# Design review: a minibinder for an enterobacterial GAF domain

## The starting design and how it sits

The target is a GAF domain-containing protein from Enterobacteriaceae, and the binder has 64 residues.

Target: MVGRLLDARNFYIALVNGTGNGLDFVYSVDEHNASRAPRPFSRGLTEYVVRNRRPLLASRTQIDALLASGEVRESGARSHCWLGVPLLRDDEVVGAIVVQSYSENSTFSVHDQRLLTFVAQNIGTGLARQRDQQRLRSAHAELEKRV

Starting design: SEEEEEEEEEEVLKEKLPKVNEFLELGDKEAAENFVKNQSSKHERVMRFIGIKLYVAFKILEKQ

Modelled complex:
Amino acid sequence: MVGRLLDARNFYIALVNGTGNGLDFVYSVDEHNASRAPRPFSRGLTEYVVRNRRPLLASRTQIDALLASGEVRESGARSHCWLGVPLLRDDEVVGAIVVQSYSENSTFSVHDQRLLTFVAQNIGTGLARQRDQQRLRSAHAELEKRV
Amino acid sequence: SEEEEEEEEEEVLKEKLPKVNEFLELGDKEAAENFVKNQSSKHERVMRFIGIKLYVAFKILEKQ
């Protein structure tokens, strides 16, 4: 049922960690995995989206092609359909949003990719604003310290 | 039609998402939640996408 609501049963949001060498999973729900602990970068599908700075909508056949080419290395449960979009803050990739399906009866469309991309862009704008507010508070605190 | 439904979903997302942002920028988490909850079930699928934004905002605020 491709046309059903965006299937949130297998969904995660990953952020690039503070040292820039790994992923923190700030939200994760999955039918087959209990949770996603923070981990260093590998060559998974999530890292593919982060390093290429572009969405990936991939069927199992396309995932297999990426594995065969060496572009990705498999880790975890096999997806039937995988959709990931980058989180961009001022042209910097700061993470990714991913939905996936383990069933041939649940796939994602280009339309789903467009909707998820709109959300990701909106999130990136908010992250930029939050970063700017934090920098302002830190600068104020530093000036107060010098008095 | 499928194309018409998709176009409507995109329009709704583009309309509603900025309103959620306004509430979150004011720090009014409850208003943002209520806005999403009070939306028509006709657009339930689009509300799931907006809900992703809400979850991200909450999780990021939690870590700050």

Every structure and binding outcome here comes from computation, not experiment.

The binder's helix 1 runs along a target helix, from His111 past Phe118 to Arg129. Its helix 3 reaches that helix too, along with the target's loop at Leu5 and Leu6 and strand residues such as Phe11 and Ile13. Each mutant is built on, and compared with, the working design, meaning the best so far. Mutated residues are always the binder's, and their contact partners the target's.

## Along the target's helix

The first mutant combines E25M and F49R. Glu25 forms a salt bridge with Arg129, while Phe49 nestles among Leu6, Leu115, Leu116 and Val119. The predicted consequence for complex formation is a large loss, with no reliable placement of the binder. Burying a charge among hydrophobic residues is probably costly, though removing the salt bridge may contribute.

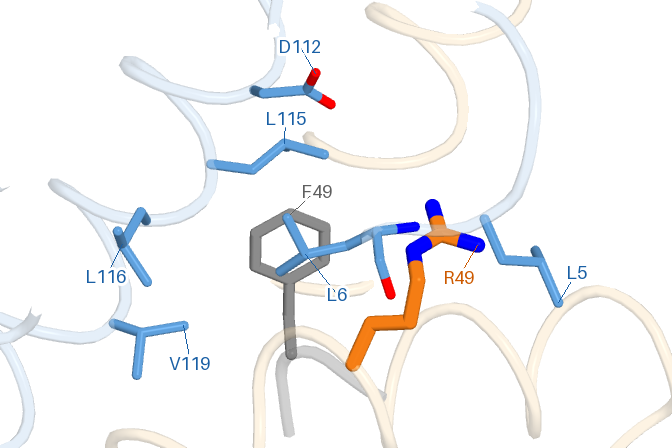
F49R overlaid on the earlier pose near Leu6, Leu115, Leu116 and Val119, with the old side chain gray, the new one orange and target residues blue. Only one of the repeated predictions is pictured each time, with dashes for its possible hydrogen bonds; the text follows the consensus of the predictions, so the two can differ.

E10L, L17I and K53L come next. Glu10 bonds to His111 and Arg114, Leu17 rests on Phe118 and Asn122, and Lys53 hydrogen-bonds to Asn122 beside Ile123. Predicted binding is essentially unaffected, so the starting design stays. Leu10 finds Leu115, Ile17 keeps the same partners, and Leu53 touches Val119 and Ile123. Hydrophobic contact may offset the lost polar bonds.

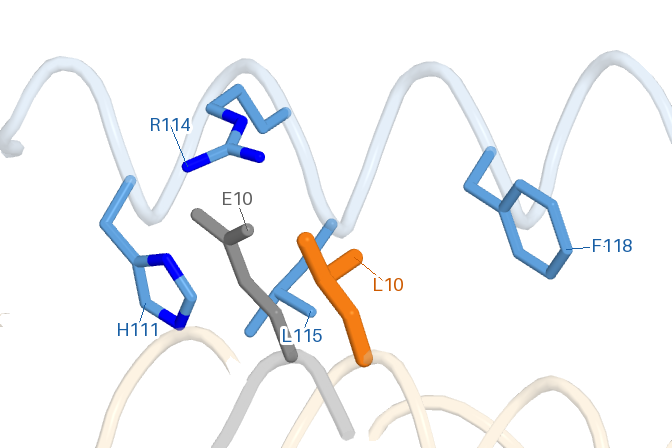
E10L beside the target's His111, Arg114, Leu115 and Phe118.

E10L returns with F49Y, in the hydrophobic patch around Leu115, and Y55F, where Tyr55 lies against Tyr27. The predicted direction is upward, and this becomes the working design. Tyr49 keeps Leu115 and Leu116 while its hydroxyl bonds to Asp112, and Phe55 adds Val2 and Leu6. Leu10 only grazes the target, but binder Glu7 now pairs with Arg114. Tyrosine plausibly suits a greasy patch with an acidic edge, although no mutation is isolated.

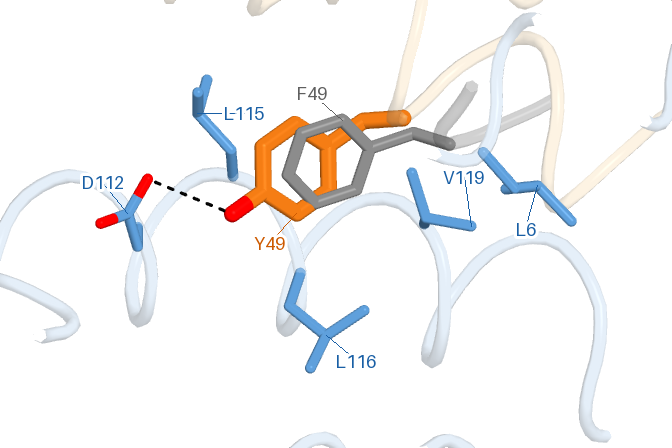
F49Y among the target's Leu6, Asp112, Leu115 and Leu116.

L13F enlarges a residue seated on Leu115, Phe118 and Val119, and Q64M alters a terminus that brushes Gln130, Gln134 and Arg137. Modelled binding moves sharply downward. Met64 touches Gln130, but Phe13 loses Leu115, binder Leu17 loses Phe118 and Val119, and binder Asn21 loses its bond to Asn122. The ring may be prying helix 1 away.

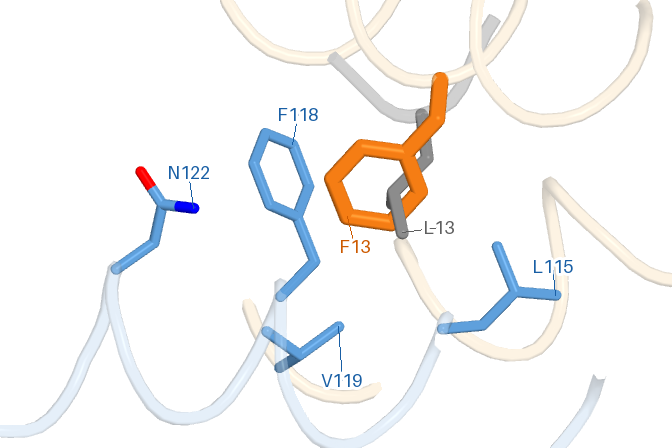
L13F against the target's Leu115, Phe118 and Val119.

L10F replaces the lightly engaged Leu10, and L61T a residue that touches Leu127 and Gln130. The binder is predicted to be neither tighter nor weaker, and the working design stands. Phe10 gains Arg114 and Phe118, while Thr61 hardly reaches Gln130, so gain and loss may cancel.

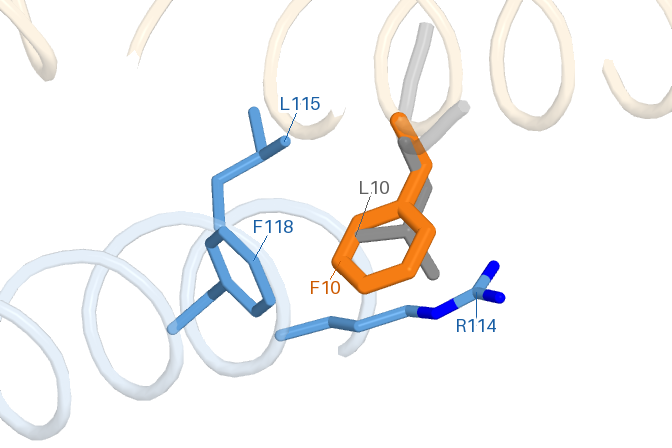
L10F near the target's Arg114, Leu115 and Phe118.

## The loop and strands under helix 3

R48K, V56L and I60Q change residues that contact, respectively, Leu5, the Ile123 and Leu127 pair, and Val26. This mutant is expected to bind less tightly. Lys48 adds Leu6, Leu56 trades Leu127 for Ile13, and Gln60 has no lasting partner. Lost hydrophobic cover is a possible cause.

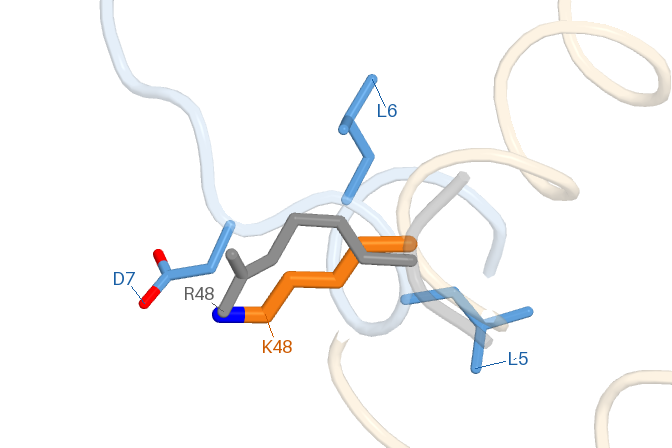
R48K beside the target's Leu5, Leu6 and Asp7.

E6D, K37R and I52F follow. Glu6 touches His111, Lys37 on helix 2 touches Met1, and Ile52 sits among Leu6, Phe11 and Val119. The prediction is a loss. Asp6 and Arg37 keep their partners, whereas Phe52 exchanges Val119 for Val99 and Leu116, suggesting that a ring fits this space differently and perhaps less comfortably.

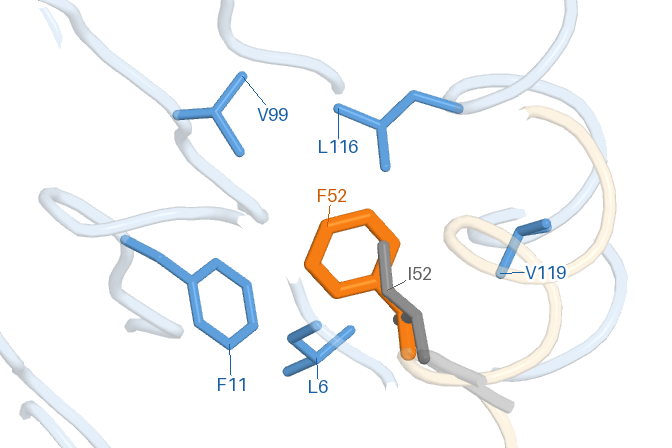
I52F among the target's Leu6, Phe11, Val99, Leu116 and Val119.

L13R puts a charge against Leu115, Phe118 and Val119, and K53I removes the lysine bonded to Asn122. Predicted binding suffers badly, and no dependable complex emerges. Since position 53 accepted leucine earlier, the buried arginine is the likelier cause.

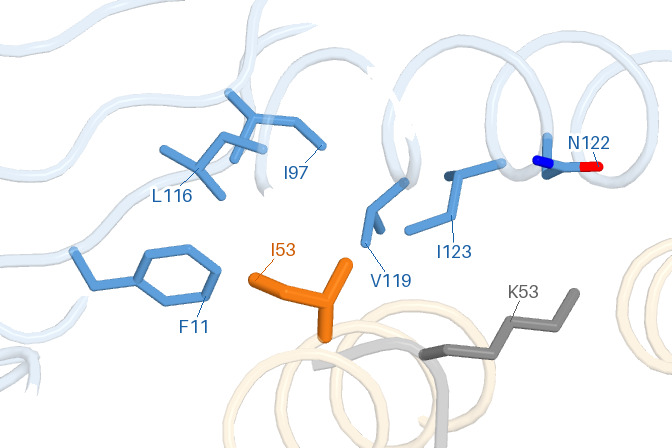
K53I near the target's Val119, Asn122 and Ile123.

E2Y changes a residue with no regular target contact, and I60Q again replaces the isoleucine on Val26. The computed direction is upward, and both mutations are kept. Tyr2 stays unengaged, but Gln60 now hydrogen-bonds to Gln130, and binder Phe55 gains Phe11 and Val29. The pairing of amides may help, yet it was absent in the earlier I60Q mutant, so it seems to depend on context.

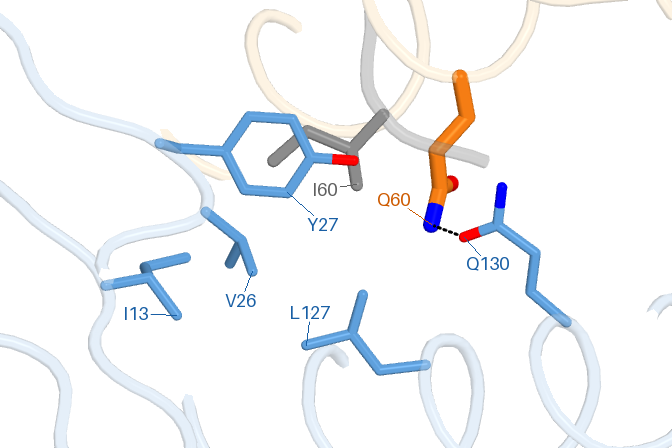
I60Q near the target's Val26, Leu127 and Gln130.

E6D, L17T and K59R alter residues lying on His111, on Phe118, Val119 and Asn122, and on Tyr27, respectively. Modelled binding falls steeply. Asp6 and Arg59 hold their contacts, but Thr17 loses Val119. A small polar side chain probably covers this surface poorly, though E6D has now appeared in two weaker predictions.

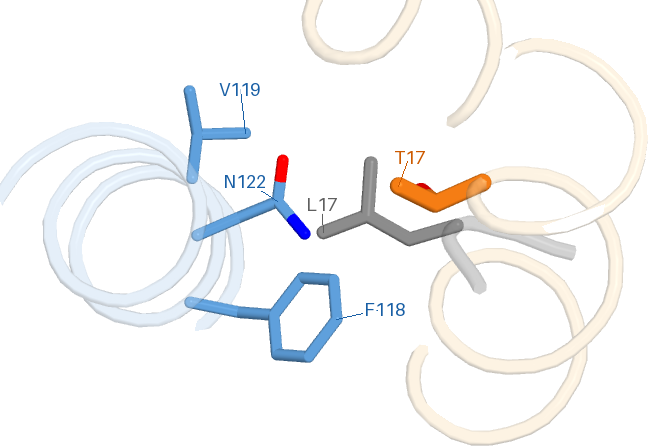
L17T against the target's Phe118, Val119 and Asn122.

R45N shortens a residue resting on Leu115, and V56W enlarges one that now touches only Tyr27. The result is a tighter predicted binder and the new working design. The pose shifts, and Trp56 spans Ile13, Leu15, Ile123 and Leu127. Asn45 touches Leu5 and, like binder Arg48, bonds to the backbone of Leu6, while Gln60 loses its bond to Gln130. Filling the hydrophobic hollow and gripping the loop could both help.

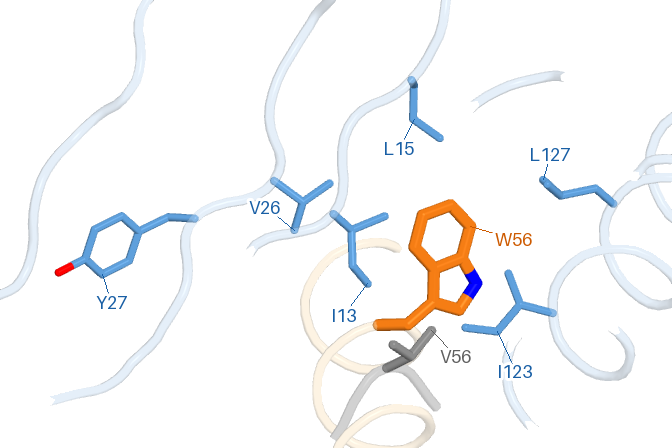
V56W among the target's Ile13, Leu15, Ile123 and Leu127.

N45R reverses the mutation beside Leu5 and Leu6, and K53R changes the residue bonded to Asn122. Binding is expected to be much weaker. Arg53 keeps that bond and Arg45 pairs with Asp112, but positions 45 and 48 both lose the Leu6 backbone, and binder Glu44 loses Leu5. With Trp56 present, the loop grip appears to matter more than a salt bridge.

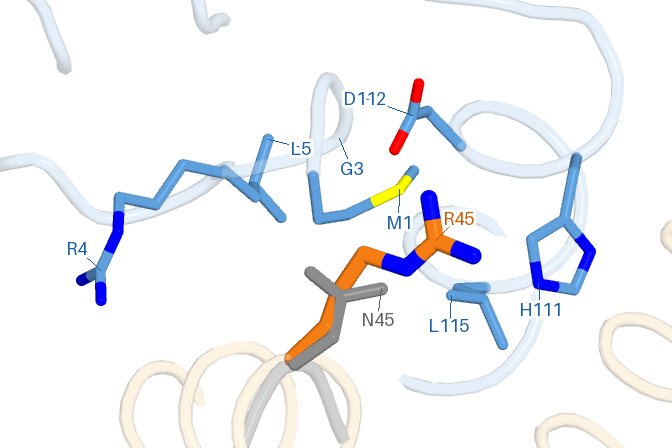
N45R near the target's Leu5, Asp112 and Leu115.

R48F replaces the arginine holding Leu5 and Leu6, and W56E the tryptophan in the hollow. The model indicates a large loss. The binder adopts a different pose in which neither new residue keeps a partner. Phenylalanine's side chain cannot hydrogen-bond to the loop and glutamate is ill suited to a hydrophobic hollow, so either could be responsible.

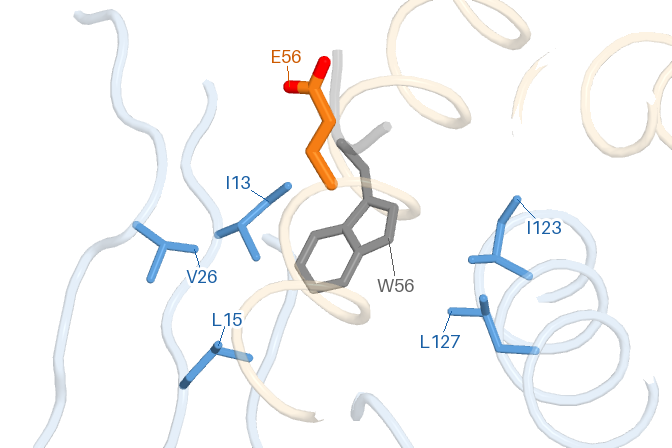
W56E with the target's Ile13, Leu15, Ile123 and Leu127.

## Where both binder helices meet the target

E6M changes the His111 contact, L17R the leucine on Phe118, Val119 and Asn122, and Y49F removes the hydroxyl bonded to Asp112. Predicted binding suffers severely, leaving no trustworthy pose. The starting design docked with Phe49, which makes the charge at position 17 the stronger suspect.

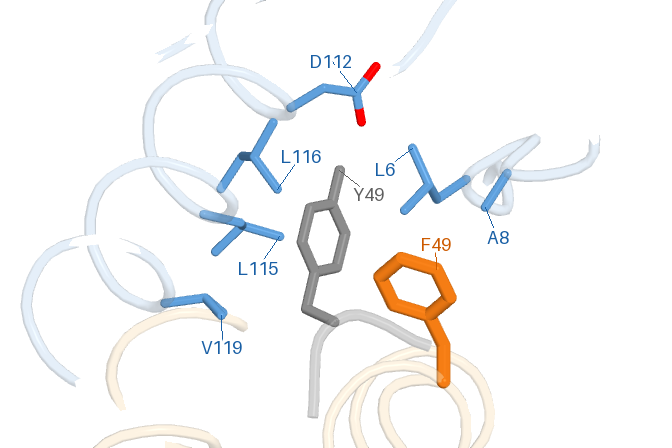
Y49F overlaid on the earlier pose near the target's Leu6, Asp112, Leu115 and Leu116.

L13Y and L17N replace both leucines that share Phe118 and Val119. The predicted direction is steeply downward, and the binder cannot be placed with confidence. Extra bulk at 13 and polarity at 17 probably spoil a close hydrophobic fit.

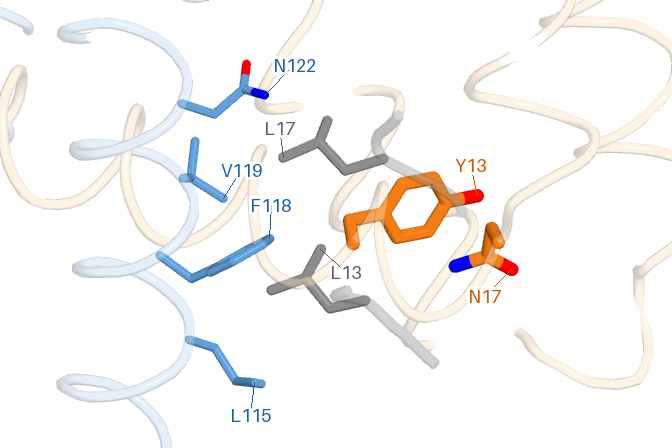
L13Y and L17N overlaid on the earlier pose at the target's Leu115, Phe118, Val119 and Asn122.

N21S, N45F and F55E alter a faint contact with Asn122, the bond to the Leu6 backbone, and a ring lying on Phe11 and Tyr27. Modelled binding drops far below the working design, with no credible docking. Losing the loop bond or setting a charge against aromatic rings could each explain it.

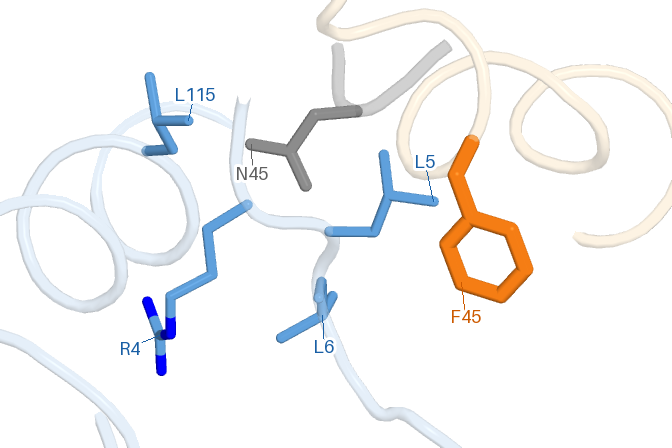
N45F overlaid on the earlier pose beside the target's Arg4, Leu5 and Leu6.

E6L and N45V make the His111 and loop contacts nonpolar, while I52V trims the residue on Phe11, Ile97 and Val119. The binder is predicted to become much weaker, and its position is uncertain. Val45 cannot make asparagine's side-chain bond, and Val52 may leave a gap.

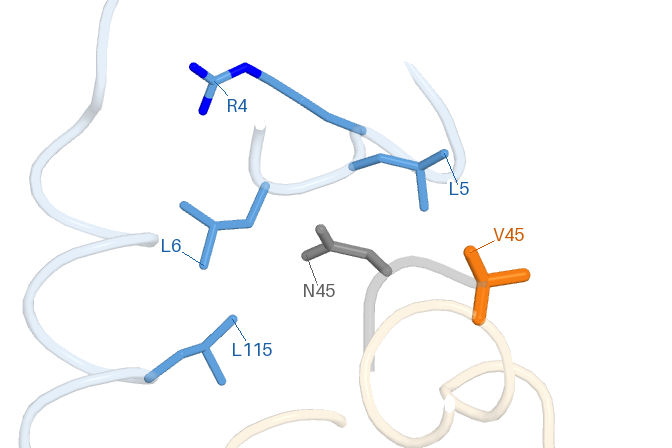
N45V beside the target's Arg4, Leu5 and Leu6.

L13F and L17Y put rings in place of the leucines over Phe118 and Val119. Binding is expected to be far less tight, and no convincing complex forms. Together with the earlier L13F mutant, this suggests that hydrophobicity is not enough and shape matters too.

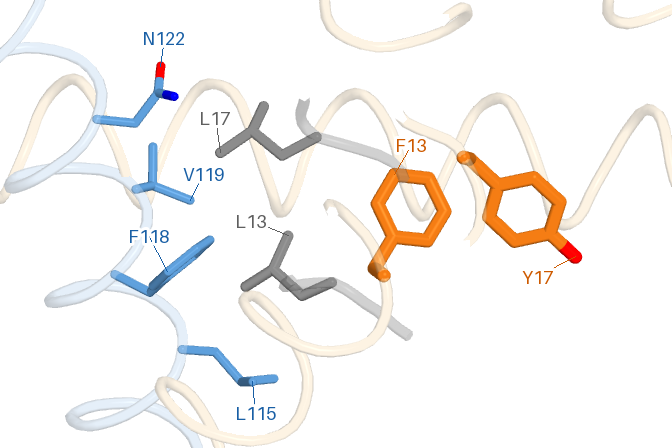
L13F and L17Y overlaid on the earlier pose at the target's Leu115, Phe118 and Val119.

Y49F and K53L remove the bonds to Asp112 and Asn122, and F55Y adds a hydroxyl beside Phe11 and Tyr27. The prediction is a large loss, without a settled pose. All three residues were tolerated together in the early K53L mutant, so the present arrangement may rely more on those bonds, but the contacts do not establish this.

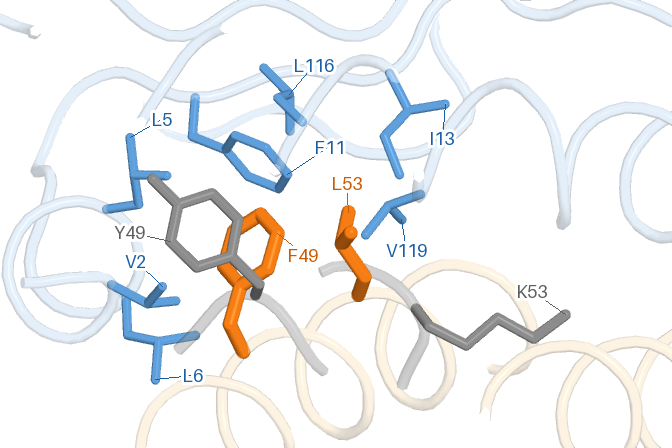
Y49F and K53L near the target's Leu6, Phe11, Leu116 and Val119.

## The resulting complex

The best design carries E2Y, E10L, R45N, F49Y, Y55F, V56W and I60Q. It is predicted to bind far better than the start, with a confidently modelled interface.

Final design: SYEEEEEEELEVLKEKLPKVNEFLELGDKEAAENFVKNQSSKHENVMRYIGIKLFWAFKQLEKQ

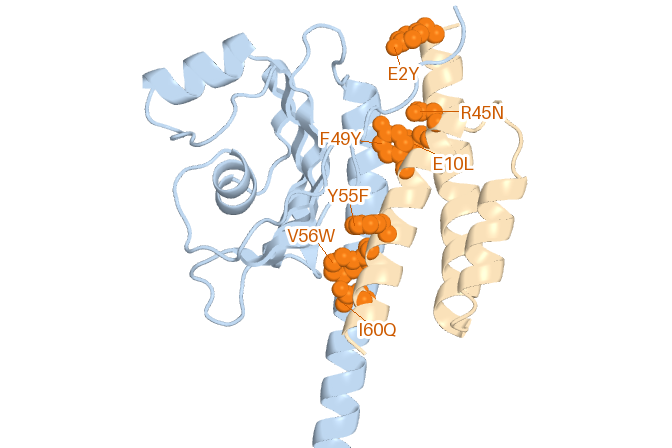
The whole final complex, with the target pale blue, the binder pale orange and side chains that differ from the start as orange spheres.

## What this target wants

The predictions favor medium aliphatic side chains over the target's Leu115, Phe118 and Val119: leucine at binder position 13, and leucine or possibly isoleucine at 17. On helix 3 they favor Ile52 against the target's Phe11, Ile97 and Val119, Phe55 against Phe11 and Tyr27, and Trp56 in the hollow formed by Ile13, Leu15, Ile123 and Leu127.

Around this core, the favored polar contacts run from the binder's Asn45 and Arg48 to the Leu6 backbone, from Tyr49 to Asp112, and from Lys53 to Asn122. Its Glu7 and Glu25 pair with the target's Arg114 and Arg129, and position 10 seems comparatively permissive.

The predictions argue against charges at binder positions 13, 17, 49, 55 and 56, rings at 13 and 17, small polar residues at 17, resizing Ile52, and giving up the loop bonds. Because every mutant combines mutations, these preferences remain inferences, strongest where several mutants agree.